The surface this nanobody covers on the KTSC domain protein from Leptospira is mostly helical: a run of aromatic and small nonpolar side chains, interrupted by an aspartate and a threonine, with loops at the rim. The structures here are all computed, so read every effect on binding as a prediction and never as a measurement.

The target's sequence: MLIKTEFSAVDRTLERHFVTSPLIKAIGYDTETRTLEIEFHTDEILTYREISFDVYVTFMAAPSKAEFWQLYIK

The starting nanobody's sequence: QVQLQESGGGLVQAGGSLRLSCAASAADFSLYNMGWYRQAPGKERAAAAAAANNGETLAADSVKGRFTISRDNAKNTVYLQMNSLKPEDTAVYYCAAIDQRRPGLPYWGQGTQVTVSS

Co-folded model of the target and the binder:
């Protein structure tokens, strides 16, 4: 692992955005690779592949991010 | 069910602008997350932008700062303002409606062609 990604179609340093949730600290999504990253308040980061954009949009719109994660992603 | 009709596509010079519209026939339109997707020749359909039912907007990195999505729930319509168009923006643009209870199963429109000449 190097910090910089070279000759890759995907930047491995995915930008995440803070959300309001007792469990989830931040969420990031790459539309090109369909890769979702979830950063938890424990600082653990989980990566999910093959997440469609419509699932991500619904996740970001969900009233409870933790509940959505448990029902549709985890 | 939901039916979607896109309009506003066409031929435009690089650097130019277009505004796409998508009229939806749906009960409770305000409850749907709305999206714009595009399919360039030889490529899979890819996300462009979304207007969530909570007022949040999302955009693919490739179009951030150039494309702006908006919605008018009173008119059951979602819009895509496309500025600073590039030849790589050439694609069929599809409107999508996303039921929050079935997030993997969008309703799709028929598509509208956008062609950006150099």
């Amino acid at each position: 692992m190097l910090i910089k990604t070279e000759f890759s179609a995907v930047d491995r340093t995915l930008e995440r955005h803070f959300v309001t949730s007792p469990l989830i600290k931040a969420i990031g999504y790459d539309t090109e690779t369909r890769t979702l990253e979830i950063e938890f308040h424990t600082d653990e980061i989980l990566t999910y592949r093959e997440i469609s954009f419509d699932v991500y949009v619904t996740f970001m719109a969900a009233p409870s991010k933790a509940e959505f994660w448990q029902l549709y992603i985890k | 069910q939901v039916q979607l009709q896109e309009s506003g596509g066409g031929l435009v010079q690089a650097g130019g602008s277009l505004r796409l519209s998508c009229a939806a026939s749906a009960a409770d339109f305000s409850l749907y997350n709305m999206g714009w997707y595009r399919q360039a020749p030889g490529k899979e359909r890819a996300a462009a932008a979304a207007a969530a039912n909570n007022g949040e907007t999302l955009a693919a990195d490739s179009v951030k700062g150039r494309f702006t999505i908006s919605r008018d729930n009173a008119k059951n319509t979602v819009y895509l303002q496309m500025n600073s168009l590039k030849p790589e923006d050439t694609a069929v643009y599809y409107c999508a409606a996303i039921d929050q209870r079935r997030p993997g199963l969008p309703y799709w429109g028929q598509g509208t062609q956008v062609t950006v000449s150099s």

Numbering runs sequentially along each chain, with no antibody scheme. At the outset, the nanobody's framework residues Y37 and A47 lie against the target's F53, its CDR2 loop covers the helix from F53 to A61, and its CDR3 reaches D54, F68 and Y72. Each mutant is compared with the parent, the best design so far, and its swaps are kept only if it comes out ahead.

Assuming the A50S/P103V/P106F mutant were built, would it bind better than the parent? Probably not; it is predicted to fall far short. In the parent, A50 rests on the target's F53 and V57, P103 on V55, T58, F68 and Y72, and P106 on D54. The mutant finds no reliable placement, and no one swap can be blamed.

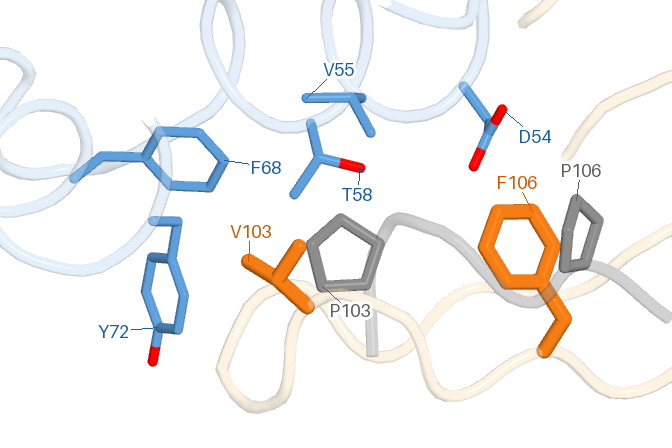
P103V and P106F by the target's D54, F68 and Y72, with old side chains gray, new ones orange and target residues blue. Throughout, dashed lines are the polar contacts of just the one model drawn; the discussion ignores those that don't recur across predictions.

With Q100M, is binding tightened or loosened? Loosened, by the look of the model. The glutamine only grazes the target's T58 and Y72, while methionine settles against T58 and A61. Closer contact does not explain a loss, though giving up a side chain that can hydrogen-bond might.

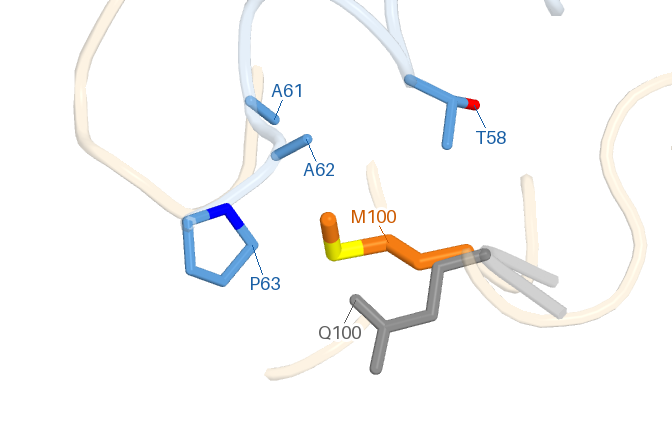
Q100M beside the target's T58 and A61.

What is the expected affinity change for N33R/P103Q/G104N? A large decrease. The parent's N33 touches the target's V57 and hydrogen-bonds to T58, and its G104 backbone bonds to D54. With both altered and a polar chain replacing the proline beside the target's F68 and Y72, no dependable complex emerges.

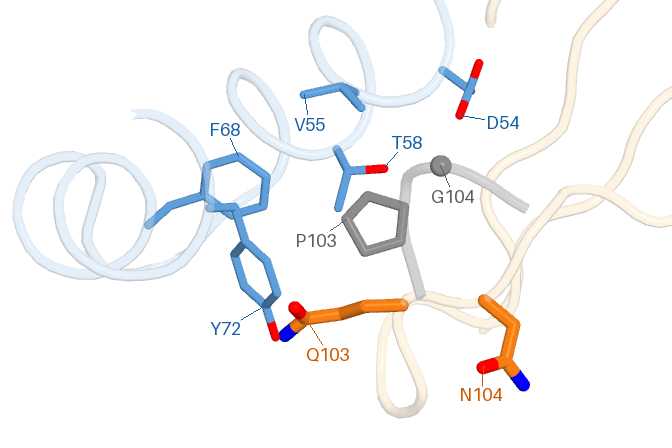
P103Q and G104N, laid onto the parent's pose, near the target's D54, F68 and Y72.

Would E56W/G104R outdo the parent? Probably not; they are predicted to be even. Tryptophan covers the target's Y56, V57 and M60, where glutamate only brushed M60. Arginine trades glycine's bond to the target's D54 for contact with V55 and a bond to the Y72 backbone. Gains and losses may cancel, and neither swap is kept.

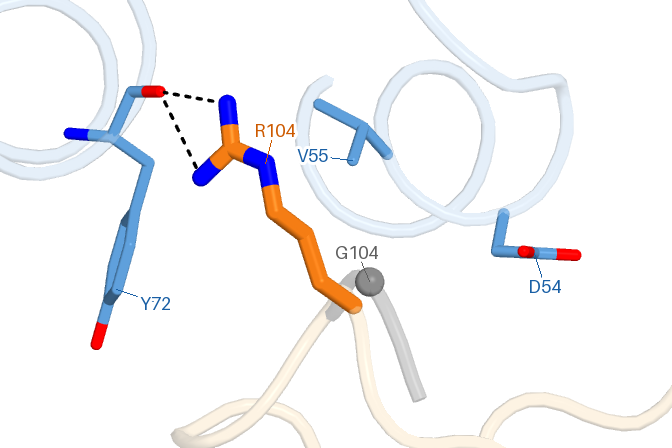
G104R with the target's D54, V55 and Y72.

Does I98M/R101Y tighten or loosen binding? It is predicted to tighten it, and this mutant becomes the parent. Isoleucine touched the target's D54, and the longer, flexible methionine also reaches nonpolar V57. Position 101 skims the target's Y72 before and after, while the nanobody's P103 slips off V55 and T58. Methionine offers the more visible explanation, but the pair shares the credit.

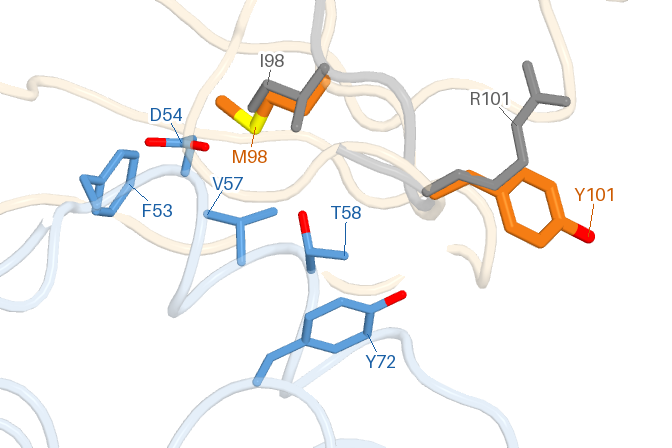
I98M and R101Y near the target's D54, V57 and Y72.

What affinity change is expected from A50V/P103A? A steep drop, with no trustworthy binding arrangement. Valine may crowd the spot where alanine meets the target's F53 and V57, while alanine at 103 lacks the rigid ring that lay against the target's F68 and Y72.

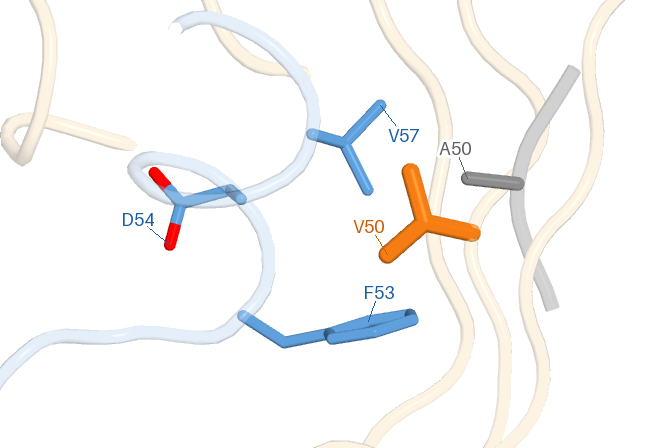
A50V facing the target's F53 and V57.

If N54W/M98S/G104H were made, would it beat the parent? Probably not; it is predicted to be much weaker. The parent's N54 touches the target's A61, M98 spans D54 and V57, and G104 bonds to D54. The mutant cannot be placed with confidence, so any mix of added bulk and lost reach could be responsible.

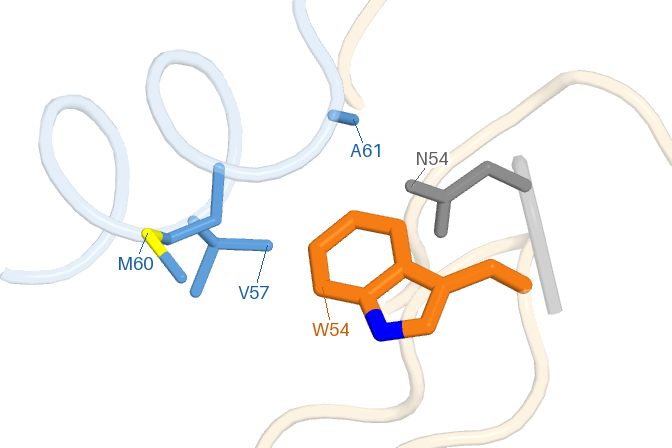
N54W near the target's M60 and A61.

With M98H, is the grip tighter or looser? Much looser, in the prediction. Histidine stays on the target's D54 but loses V57, and the nanobody's Y37 and P106 also let go of D54. A new salt bridge from its K64 to the target's E15 does not compensate. This lone swap suggests that 98 needs a nonpolar chain that can reach the target's V57.

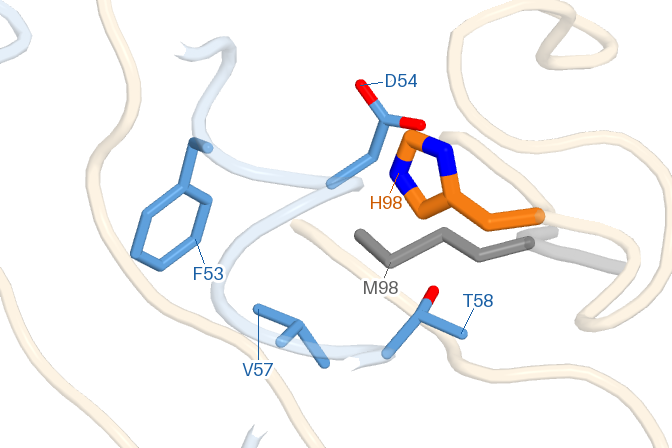
M98H beside the target's D54 and V57.

What is the expected affinity change for L58I/P106A? None to speak of, so the parent stays. Isoleucine adds the target's F53 and M60 to leucine's contacts with Y56 and V57, but alanine loses hold of D54. The nanobody's D61 also nears the target's like-charged D30, which may offset the broader coverage.

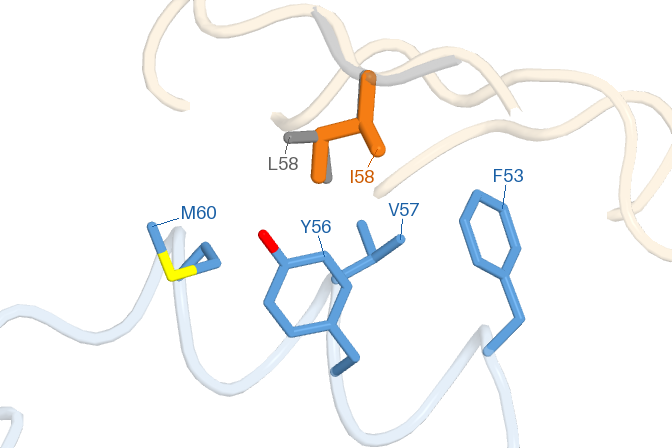
L58I among the target's F53, Y56, V57 and M60.

Would M98I/Q100L/P106V bind better than the parent? Probably not; it is expected to fall short. Isoleucine here keeps the target's D54 and V57, valine keeps D54, and leucine, like glutamine, only skims T58. These contacts leave the loss unexplained, though it again accompanies a nonpolar residue at 100.

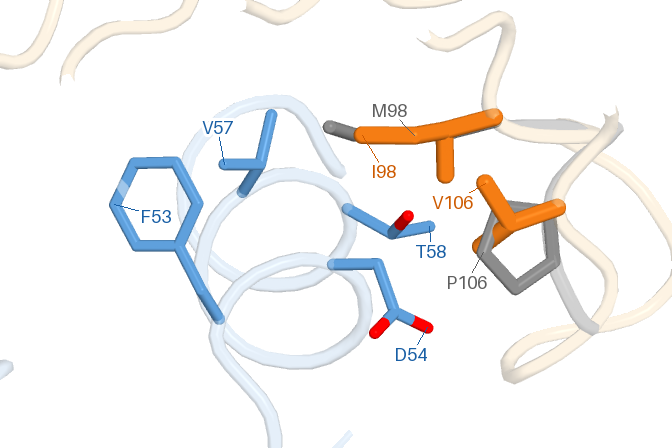
M98I and P106V near the target's D54 and V57.

With N54M, is binding tightened or loosened? Sharply loosened, the model suggests. Asparagine sits against the target's A61, whereas methionine finds no steady partner. The position seems to suit a short polar side chain, which also fits the earlier mutant carrying tryptophan there.

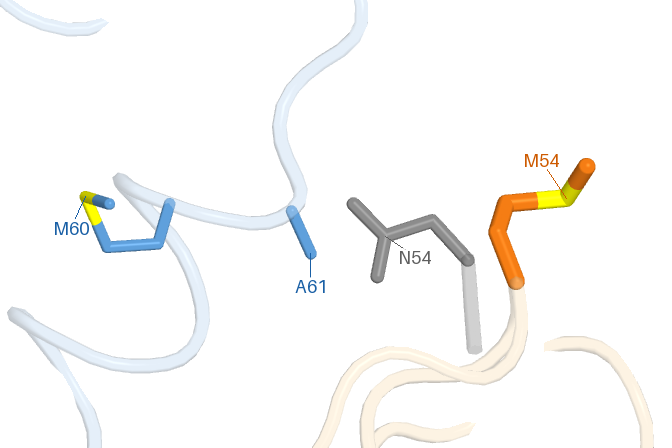
N54M next to the target's M60 and A61.

How is affinity expected to change with A50E/L58F/P103G? It falls steeply, and no convincing complex forms. Glutamate would bring a charge against the target's nonpolar F53 and V57, phenylalanine adds bulk beside Y56, and glycine leaves no side chain for F68 and Y72. Their separate effects are unknown.

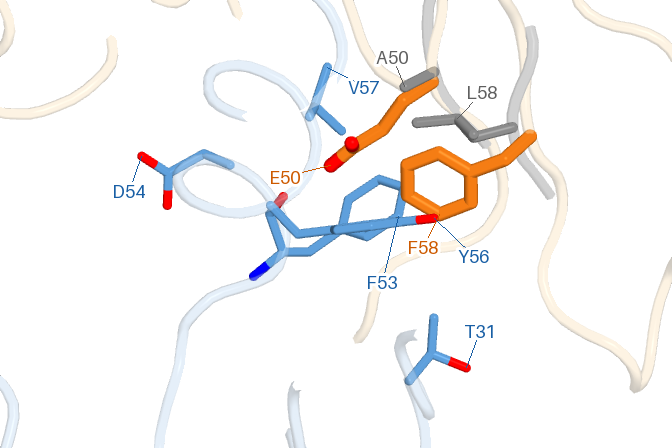
A50E and L58F, laid onto the parent's pose, by the target's F53, Y56 and V57.

Assuming L58P were built, would it beat the parent? Most likely, yes, by the prediction, and it becomes the new parent. Leucine lay against the target's Y56 and V57, while proline meets F53. Since isoleucine's broader coverage brought no net gain in its mutant, the benefit may come from proline stiffening the backbone or fitting the aromatic ring more neatly.

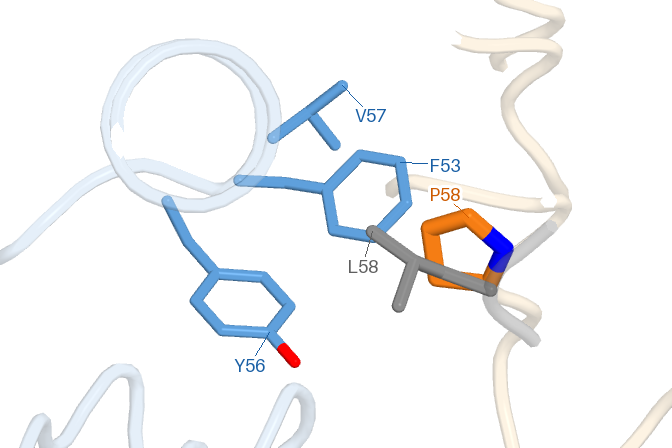
L58P with the target's F53, Y56 and V57.

Does N33Q/A50Y/G104Q strengthen or weaken binding? It is predicted to weaken it greatly, leaving no credible placement. All three side chains grow, where the parent's N33 meets the target's V57, A50 meets F53 and V57, and G104 bonds to D54. Crowding is plausible, especially at 50, though arginine was tolerated at 104.

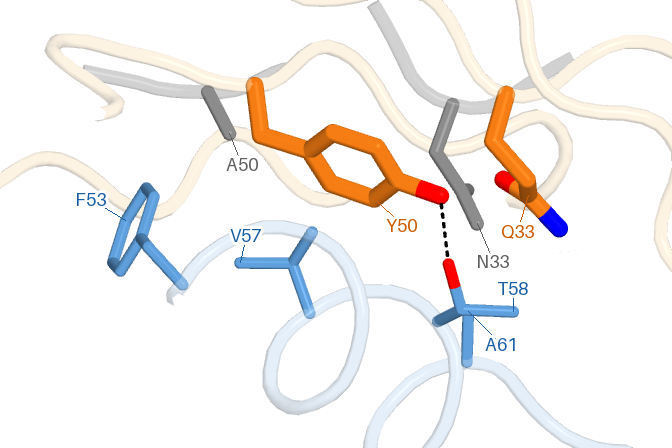
A50Y and N33Q near the target's F53, V57 and T58.

What is the expected affinity change for A52T/E56R/P106L? An increase, and all three swaps pass into the parent. Threonine rests on the target's A61, which alanine only grazed. Arginine lies along the target's M60 and bonds to the F18 backbone, a reach that suits its long stem and polar tip. Leucine keeps proline's contact with D54.

Elsewhere, the nanobody's P58 gains the target's Y56, Q100 bonds to the T58 backbone, and K64 pairs with E15, while Y37 and G104 lose their bonds to D54. No single swap can claim the gain.

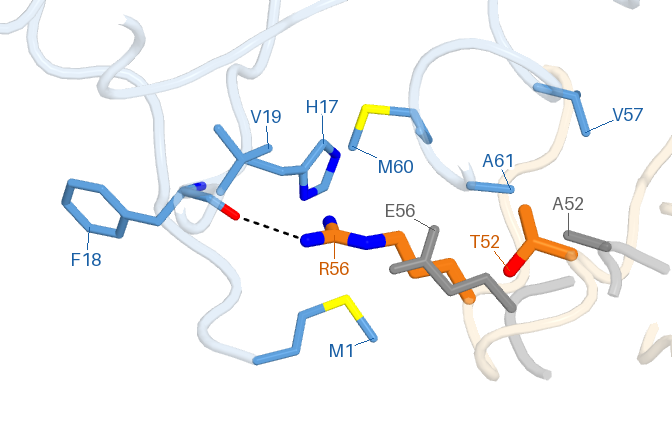
E56R and A52T by the target's F18, M60 and A61.

Would N33R/N53G improve on the parent? Probably not; weaker binding is predicted. Arginine extends asparagine's contact from the target's V57 to A61, while glycine gives up a faint touch on A61. The nanobody's N54 and Q100 both leave A61, perhaps displaced by the arginine, and its K64 salt bridge disappears.

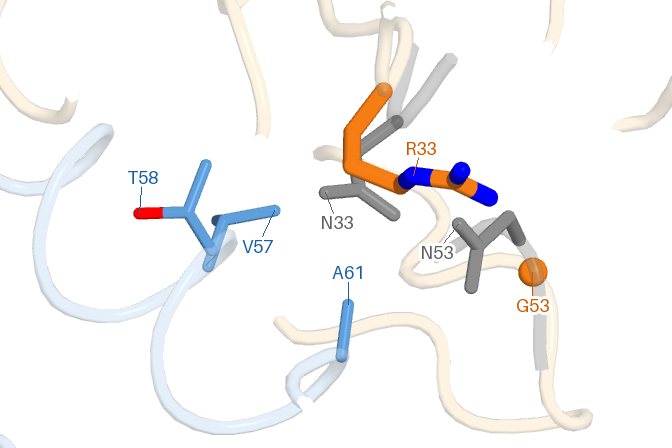
N33R and N53G near the target's V57 and A61.

With N53H/L106M, is binding tightened or loosened? Greatly loosened, by the look of the model. Histidine moves onto the target's A61, which asparagine only skimmed, and methionine keeps leucine's contact with D54. Yet the nanobody's N54 and Q100 lose their bonds to the backbone of the target's M60 and T58, which may be the real cost.

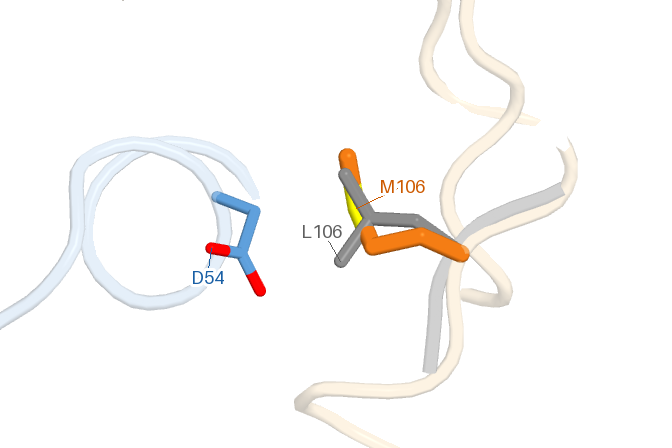
L106M against the target's D54.

What affinity change is expected for N33H/R56T? A decrease. Histidine adds the target's T58 to asparagine's contact with V57, but the short threonine holds neither F18 nor M60 as arginine did. The nanobody's N54 also loses the target's M60 and A61, and P58 loses Y56, suggesting that CDR2 as a whole sits less snugly.

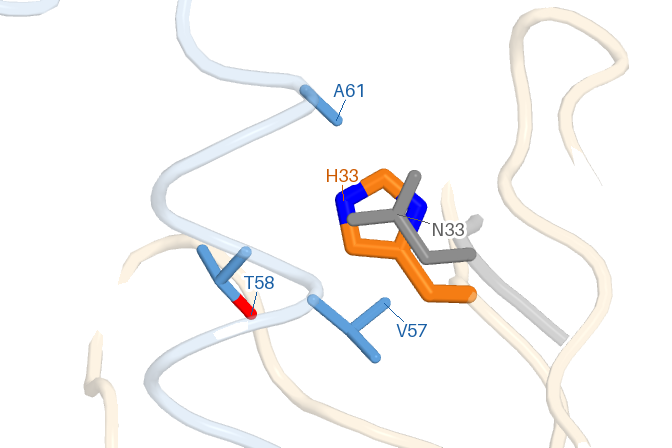
N33H beside the target's V57, T58 and A61.

The best design overall carries A52T/E56R/L58P/I98M/R101Y/P106L. It has a confidently modeled interface and is predicted to bind far better than the starting nanobody.

Its sequence: QVQLQESGGGLVQAGGSLRLSCAASAADFSLYNMGWYRQAPGKERAAAAAATNNGRTPAADSVKGRFTISRDNAKNTVYLQMNSLKPEDTAVYYCAAMDQYRPGLLYWGQGTQVTVSS

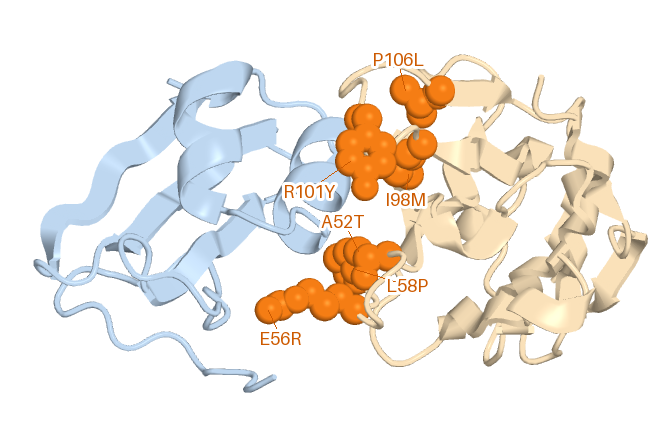
The final complex, with the target pale blue, the nanobody pale orange and the side chains that differ from the start as orange spheres.

The predictions favor a binder that fits closely around the target's F53 and V57, using Y37, A47, a small A50, a rigid P58 and a flexible, nonpolar M98. They also favor keeping the binder's P103 against the target's F68 and Y72. Every mutant that changed the binder's position 50 or 103 lost its placement, although neither was changed alone.

Around that core, the models prefer polar side chains that reach the target's backbone: the binder's N54 to M60, R56 to F18 and Q100 to T58. The binder's N33 and N53 are best left as they are, while 106 seems more accommodating. The swaps to avoid are histidine at 98, nonpolar replacements at 54 or 100, and added bulk near the target's A61 that disturbs neighboring hydrogen bonds. On this surface, touching more of the target is not enough to improve predicted binding.